Researcher: This site on acylphosphatase from a Bacteroidota bacterium is a mostly helical surface where hydrophobic side chains lie among acidic and basic ones. A binder has to cover the greasy parts without leaving charges buried and unpaired. I have a nanobody to start from, with both chains numbered sequentially rather than by an antibody scheme.

The target is MSNNIEKKHVKIIVSGKVQGVGFRYQTYQEAIKLGIFGYVKNQLDRTVLIEVEGDAYKVDIFIEWCKHGTSFSRVDNIKIVDLPIENLDKFVIR

The starting nanobody is EVQLLESGGGLVQPGGSLRLSCAASGRTDTIRIMGWFRQAPGKGREFVATILWAIGSTYYGDSVKGRFTISRDNSKNTAYLQMNSLRAEDTAVYYCAAISPPTPEFVLPEKYDYWGQGTQVTVSS

Structure prediction before any mutation:
């Protein structure tokens, strides 16, 4: 596989049973595991907002992970918006 | 569980084309990555191509990039491998494989949970 230098930066809005179920912490753990950067936060409309930047294939795997969901959450839909590269260097829970 | 069934293999001349199919059945809603590997006699399984099931992103091994195309039809739970400009060194048993939780290590055959039984592709004049 030879596309390892391409970067991707996206905003992801996650709908479903995703607040109050440990989803932000699991998102943080997955981002650290993959080596991608950004943040995750709960929104007032009960969605979860995620911003991630990193190697494109790792960001794609992360998006696929979001759609898979977790044991205690239910992901009903995601909306993805491409963003310019900003060279983020950490991942935080907000 | 998930079952995978390959079809479309056969004998083809160099420069020819062939289209493989991999139909998934069972608990197909759990599949997140589907891919193709191949194994020539006396060699290990070589990564050929993969597709991320929900978002449709594709990745290819260097030896097939530009010649092979992986695609999917989610309504049929089926992945396809279009193989163009075939060469003698493409001769192998081609295996369809799938992973439930997504992983960036999708080029490693040991990460795949489900495998088909394989279909033979022979490129010979």
């Amino acid at each position: 596989m030879s596309n390892n230098i391409e970067k991707k930066h996206v905003k992801i809005i996650v709908s479903g049973k995703v607040q109050g179920v440990g989803f932000r912490y699991q998102t943080y753990q997955e981002a650290i595991k993959l080596g991608i950067f950004g943040y995750v936060k709960n929104q007032l409309d009960r969605t979860v907002l995620i911003e991630v930047e990193g190697d494109a294939y790792k960001v794609d795997i992360f998006i696929e992970w979001c759609k898979h969901g977790t044991s205690f959450s239910r992901v009903d839909n995601i909306k993805i918006v491409d963003l310019p590269i900003e060279n983020l260097d950490k991942f935080v829970i907000r | 569980e998930v079952q995978l069934l390959e079809s479309g293999g056969g004998l083809v001349q160099p420069g020819g084309s062939l289209r493989l199919s991999c139909a998934a059945s069972g608990r197909t809603d759990t599949i997140r990555i589907m891919g193709w590997f191949r194994q020539a006699p006396g060699k290990g399984r070589e990564f050929v191509a993969t597709i991320l099931w929900a978002i449709g992103s594709t990745y290819y091994g260097d030896s097939v990039k530009g010649r092979f195309t992986i695609s999917r039809d989610n309504s049929k739970n089926t992945a396809y491998l279009q193989m163009n400009s075939l060469r003698a060194e493409d001769t192998a048993v081609y295996y369809c494989a799938a992973i439930s939780p997504p992983t960036p290590e999708f080029v490693l055959p040991e990460k795949y949970d489900y495998w088909g039984q394989g279909t033979q592709v022979t490129v010979s004049s």

Modeller: All the structures and binding outcomes here are computed by a model, not measured. The nanobody's CDR2 lies along target Asp60, Ile61, Ile63, Glu64 and Lys67, and also reaches Tyr57. CDR3 covers target Leu34, Tyr57, Ile61, Glu64 and Trp65, while Arg32 of CDR1 rests against Glu64 and His68.

Researcher: What does the replacement P104Q in CDR3 do?

Modeller: It scores below the starting design, which remains the current lead. Binder Pro104 sits against target Leu34, Tyr57 and Ile61, and glutamine keeps only Leu34. The pose shifts, and binder Pro102 loses Ile61 too. A flexible, polar side chain probably fits this hydrophobic patch less well than a compact ring.

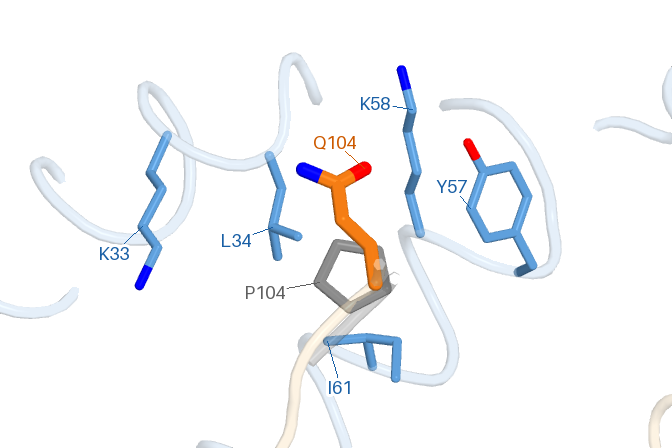
P104Q is shown with the old side chain in gray, the new one in orange and target residues, including Leu34, Tyr57 and Ile61, in blue. The close-ups each come from a single predicted structure, whose polar contacts are dashed; the text follows the consensus of the predictions, so the two can differ.

Researcher: And S57K in CDR2 together with V107T in CDR3?

Modeller: That variant is predicted to bind more tightly and becomes the current lead. Binder Ser57 hydrogen-bonds to target Asp60, whereas lysine packs against it. Position 107 has no lasting target contact with either residue, and binder Phe106 loses target Tyr57. A positive charge near the aspartate may help, but neither replacement is tested alone, so the credit stays with the pair.

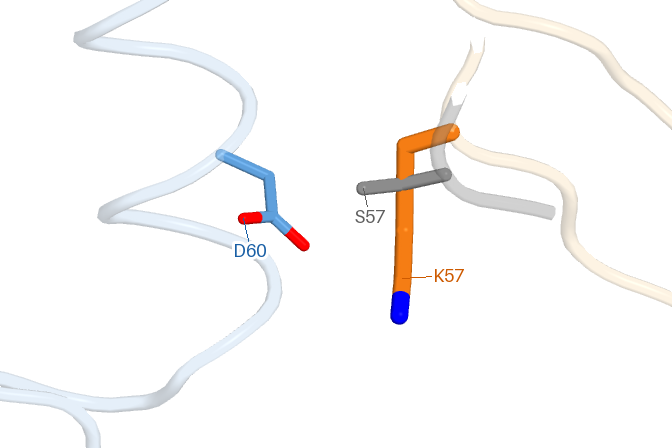
S57K is shown beside target Asp60.

Researcher: What about L52N in CDR2?

Modeller: It falls far below the current lead, and the model cannot place it on the target with confidence. Binder Leu52 nestles against target Asp60, Ile61 and Glu64. Asparagine is similar in size but polar, so I infer that this spot needs a hydrophobic surface against the isoleucine and the carbon portions of the acids.

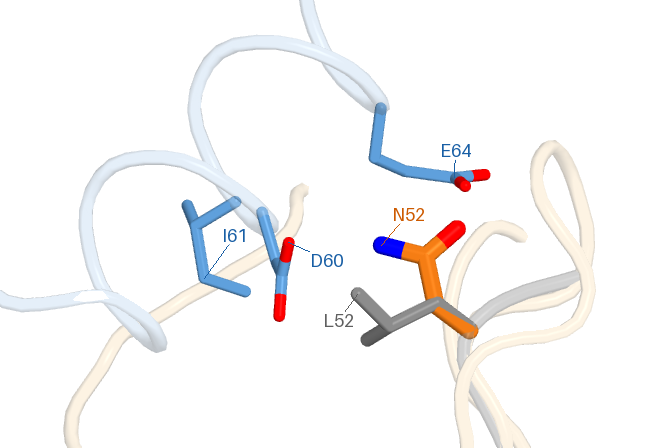
L52N is laid onto the earlier design's pose, with target Asp60, Ile61 and Glu64.

Researcher: How does S100L in CDR3 fare?

Modeller: It scores about level with the current lead and is not kept. Neither serine nor leucine stays in touch with the target, so the added hydrophobic bulk apparently has nothing there to cover. Binder Arg32 picks up packing against target Glu64, without a visible benefit.

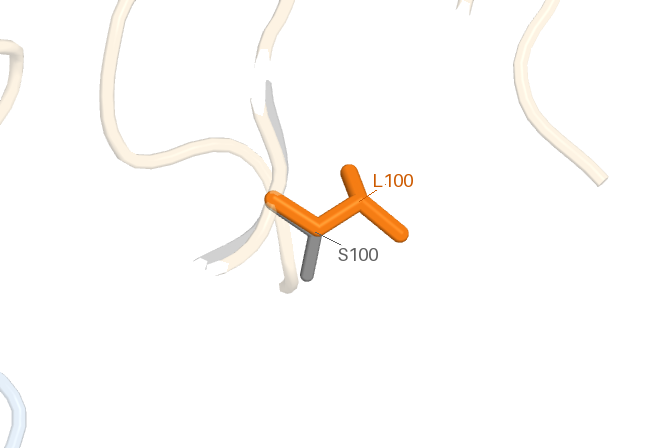
S100L is shown with no target residue close enough to be drawn.

Researcher: Suppose CDR2 takes both L52T and Y59S.

Modeller: Predicted binding is much weaker, and no reliable pose emerges. The variant shortens binder Leu52 and removes the ring of binder Tyr59, which leans on target Tyr57 and hydrogen-bonds to Asp60. Both new side chains are small and polar and would probably leave gaps, but I cannot divide the loss between them.

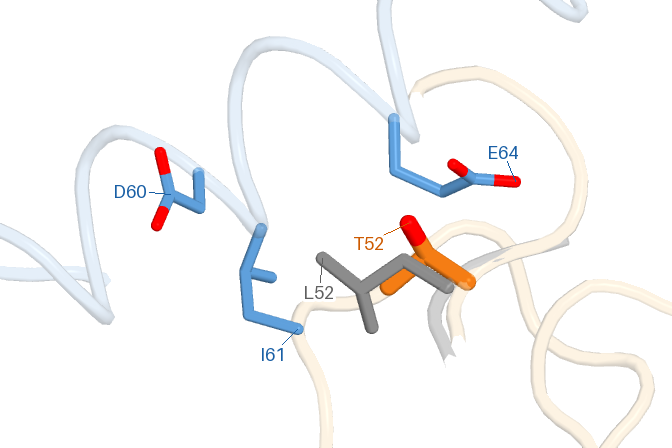
L52T is laid onto the earlier design's pose, with target Asp60, Ile61 and Glu64.

Researcher: What happens with A54S, in the same loop?

Modeller: Predicted binding is essentially unchanged, so alanine stays. Binder Ala54 hydrogen-bonds through its backbone to target Glu64 and touches Lys67. Serine preserves this and adds a side-chain hydrogen bond to Glu64. That bond may simply replace bonds to water, leaving little net gain.

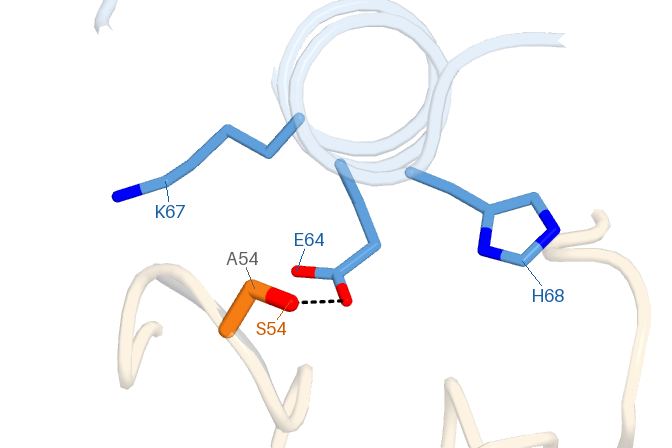
A54S is shown with target Glu64, Lys67 and His68.

Researcher: And Y59I?

Modeller: This variant scores below the current lead. Isoleucine at binder position 59 keeps neither the tyrosine's packing on target Tyr57 nor its hydrogen bond to Asp60. Binder Ile55 also comes away from target Lys67, and binder Lys57 from Asp60. Binder Arg32 trades a hydrogen bond to target His68 for a salt bridge with Glu64 and packing on Glu64 and Lys67, which does not make up the difference. The tyrosine's reach and hydroxyl both seem useful.

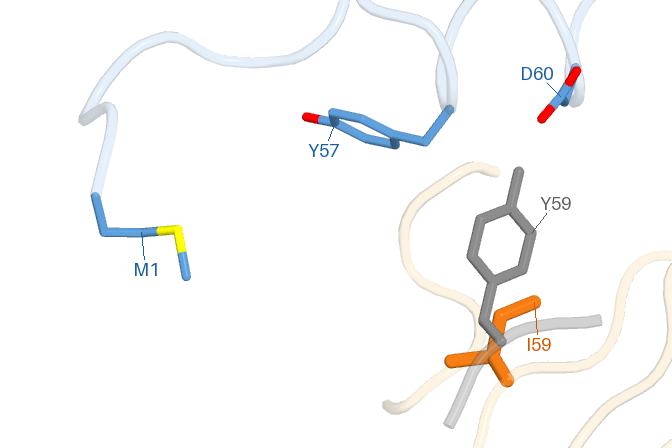
Y59I is shown with target Met1, Tyr57 and Asp60.

Researcher: What does P102M do in CDR3?

Modeller: The variant and the current lead score about the same, and it is not carried forward. Methionine covers target Ile61, Glu64 and Trp65, just as binder Pro102 does, while binder Pro104 loses Ile61. The proline ring therefore looks dispensable here, since another nonpolar side chain can stand in.

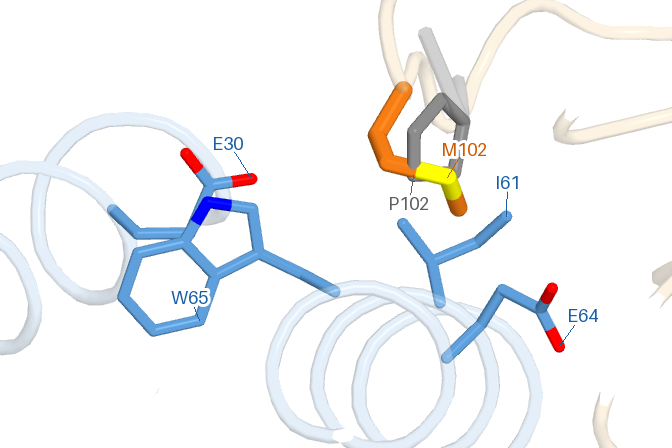
P102M is shown with target Glu30, Ile61, Glu64 and Trp65.

Researcher: How about I33V in CDR1?

Modeller: It scores on a par with the current lead, so isoleucine remains. Binder Ile33 only grazes target Ile61, and the shorter valine has no persistent contact. So marginal a touch appears to contribute little.

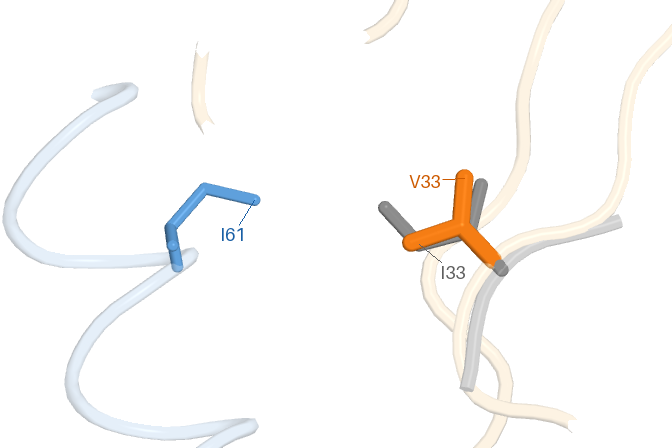
I33V is shown near target Ile61.

Researcher: What if L52P in CDR2 is combined with T103I in CDR3?

Modeller: The pair is predicted to bind far more weakly, with no trustworthy placement on the target. Binder Thr103 only brushes target Ile61, while Leu52 is seated against Asp60, Ile61 and Glu64. Proline is nonpolar, but it lacks leucine's reach and constrains the backbone. I suspect that replacement, given the asparagine result, though the isoleucine could contribute.

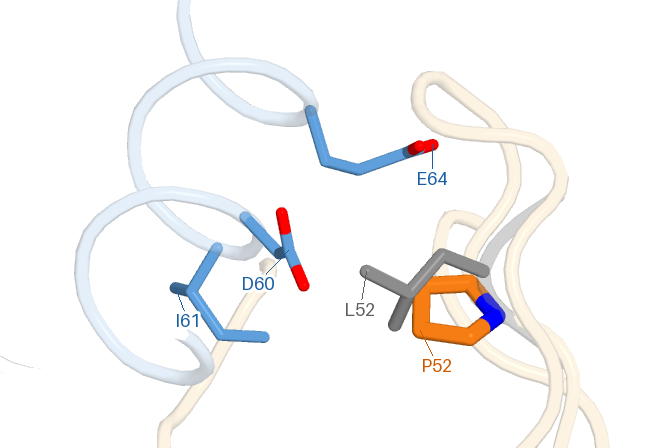
L52P is laid onto the earlier design's pose, with target Asp60, Ile61 and Glu64.

Researcher: And P102R?

Modeller: It scores far below the current lead, and the pose becomes uncertain. Binder Pro102 lies against target Ile61, Glu64 and Trp65. Arginine could in principle pair with the glutamate, but it would also bring a bulky charged group up to the isoleucine and tryptophan. Since methionine is tolerated, that group is a likelier problem than the loss of proline.

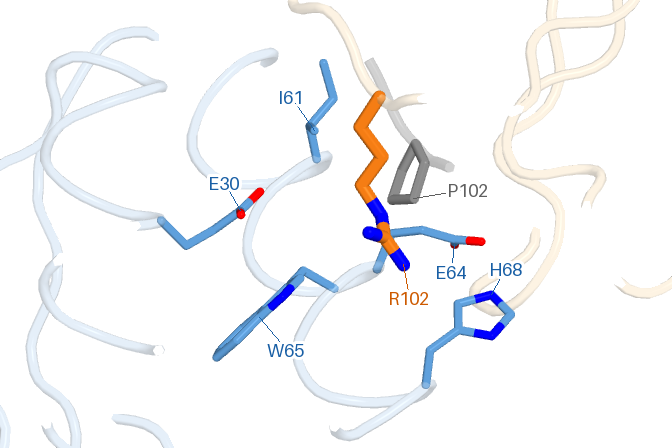
P102R is shown with target Glu30, Ile61, Glu64, Trp65 and His68.

Researcher: What comes of P104G?

Modeller: Binding is predicted to be weaker than for the current lead. Binder Pro104 rests on target Leu34, Tyr57 and Ile61, which glycine scarcely reaches. Together with the glutamine result, this suggests that the ring supplies useful nonpolar surface, and perhaps stiffens the loop as well.

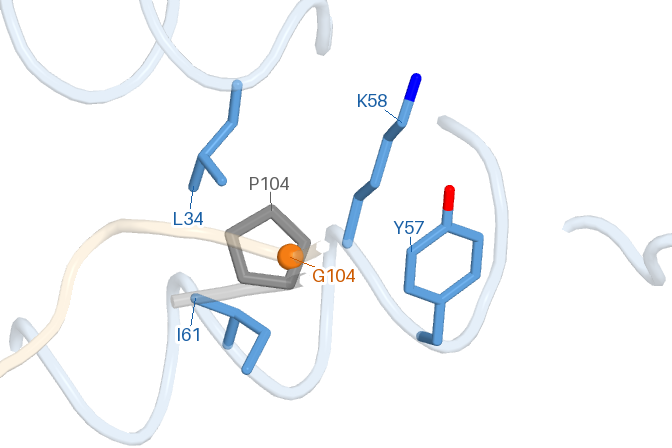
P104G is shown with target Leu34, Tyr57, Lys58 and Ile61.

Researcher: How does L52K compare?

Modeller: It lands far below the current lead, with no dependable pose. Target Asp60 and Glu64 might seem to invite a lysine, but binder Leu52 also covers Ile61 between them. As with asparagine, the likely cost is putting a polar group where close hydrophobic packing is needed.

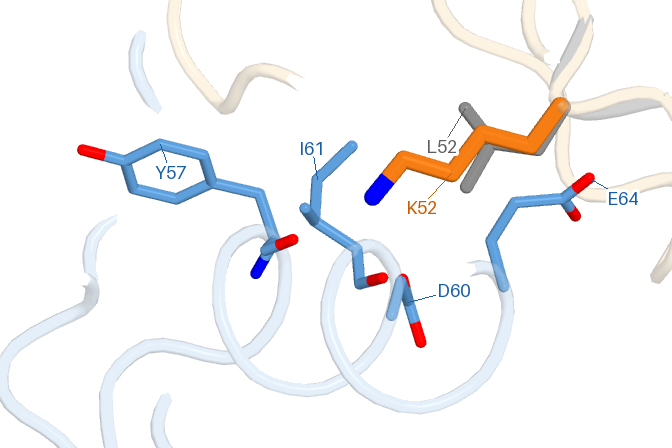
L52K is laid onto the earlier design's pose, with target Tyr57, Asp60, Ile61 and Glu64.

Researcher: What about P101V in CDR3?

Modeller: This variant scores above the current lead and takes its place. Neither proline nor valine at binder position 101 holds a contact with the target, so the contacts do not explain the gain. A change in the loop's preferred shape is possible, but that is conjecture.

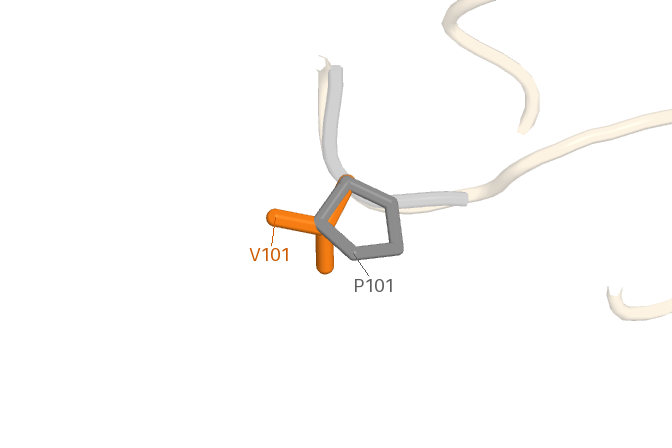
P101V is shown with no target residue near enough to appear.

Researcher: And P102L, next to that valine?

Modeller: It is predicted to bind more tightly and becomes the current lead. Leucine retains the proline's contacts with target Ile61, Glu64 and Trp65. Binder Trp53 gains a backbone hydrogen bond to target Glu64 and Phe106 regains target Tyr57, although Pro104 lets go of Ile61. The branched hydrophobic side chain may fill this spot better. The comparison with methionine is imperfect, because that variant lacks Val101.

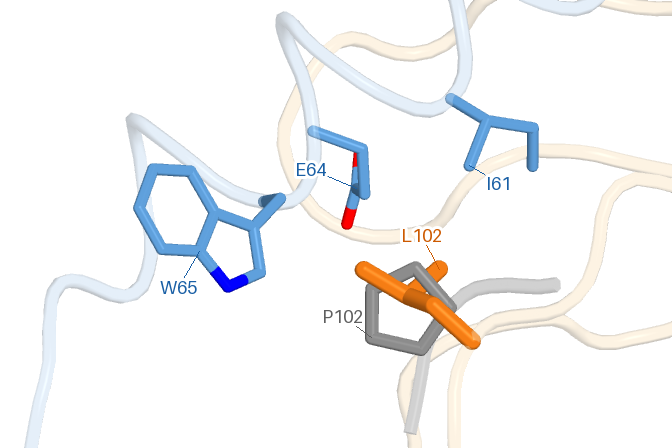
P102L is shown with target Ile61, Glu64 and Trp65.

Researcher: What do A54P in CDR2 and L102Y in CDR3 do together?

Modeller: They score far below the current lead, and the model finds no convincing pose. Binder Ala54 touches target Lys67 and makes a backbone hydrogen bond to Glu64, which proline, lacking an amide hydrogen, could disrupt. Tyrosine may be too large where binder Leu102 meets target Ile61, Glu64 and Trp65. Either replacement, or both, could be responsible.

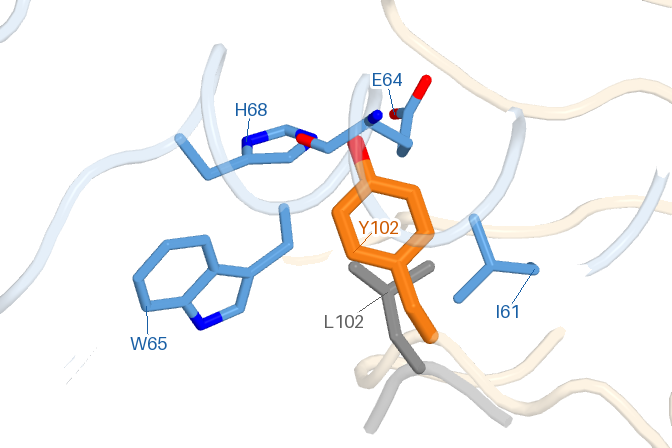
L102Y is laid onto the earlier design's pose, with target Ile61, Glu64, Trp65 and His68.

Researcher: Which design comes out best overall?

Modeller: The one carrying S57K, P101V, P102L and V107T. It scores far above the starting nanobody, and its interface is predicted with confidence.

Its sequence is EVQLLESGGGLVQPGGSLRLSCAASGRTDTIRIMGWFRQAPGKGREFVATILWAIGKTYYGDSVKGRFTISRDNSKNTAYLQMNSLRAEDTAVYYCAAISVLTPEFTLPEKYDYWGQGTQVTVSS

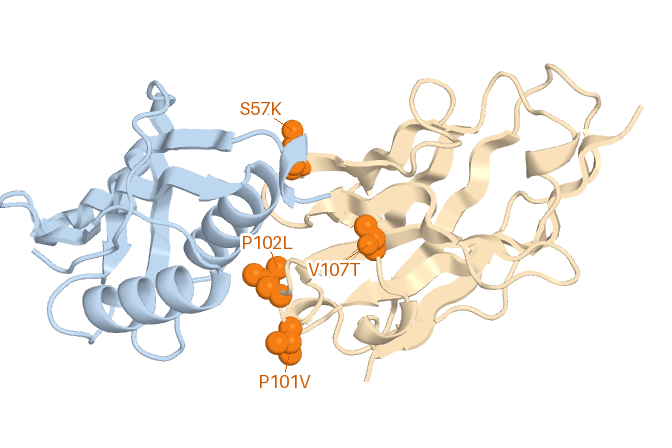
The whole final complex is shown with the target in pale blue, the binder in pale orange and the side chains that differ from the start as orange spheres.

Researcher: So what does this target want from a binder?

Modeller: The predictions favor hydrophobic cover around target Ile61, with hydrogen bonds to the neighboring acids. On the binder, that means leucine at 52, a medium-sized nonpolar side chain at 102, preferably leucine, against target Trp65, and proline at 104 against target Leu34 and Tyr57. Binder Tyr59 offers a ring to target Tyr57 and a hydrogen bond to Asp60, while the backbone of binder residues 53 to 55 bonds to Glu64. Binder Arg32, Ile55 and Phe106 also pack on the target, though no variant replaces them.

Val101 is favored without touching the target. Lys57 and Thr107 are supported only as a pair, and that lysine sits close to the like charge of target Lys8. The predictions argue against polar or charged side chains at binder position 52, arginine at 102, and giving up the rings at 59 and 104. Even beside the target's acids, preserving hydrophobic packing appears to count for more than adding a complementary charge.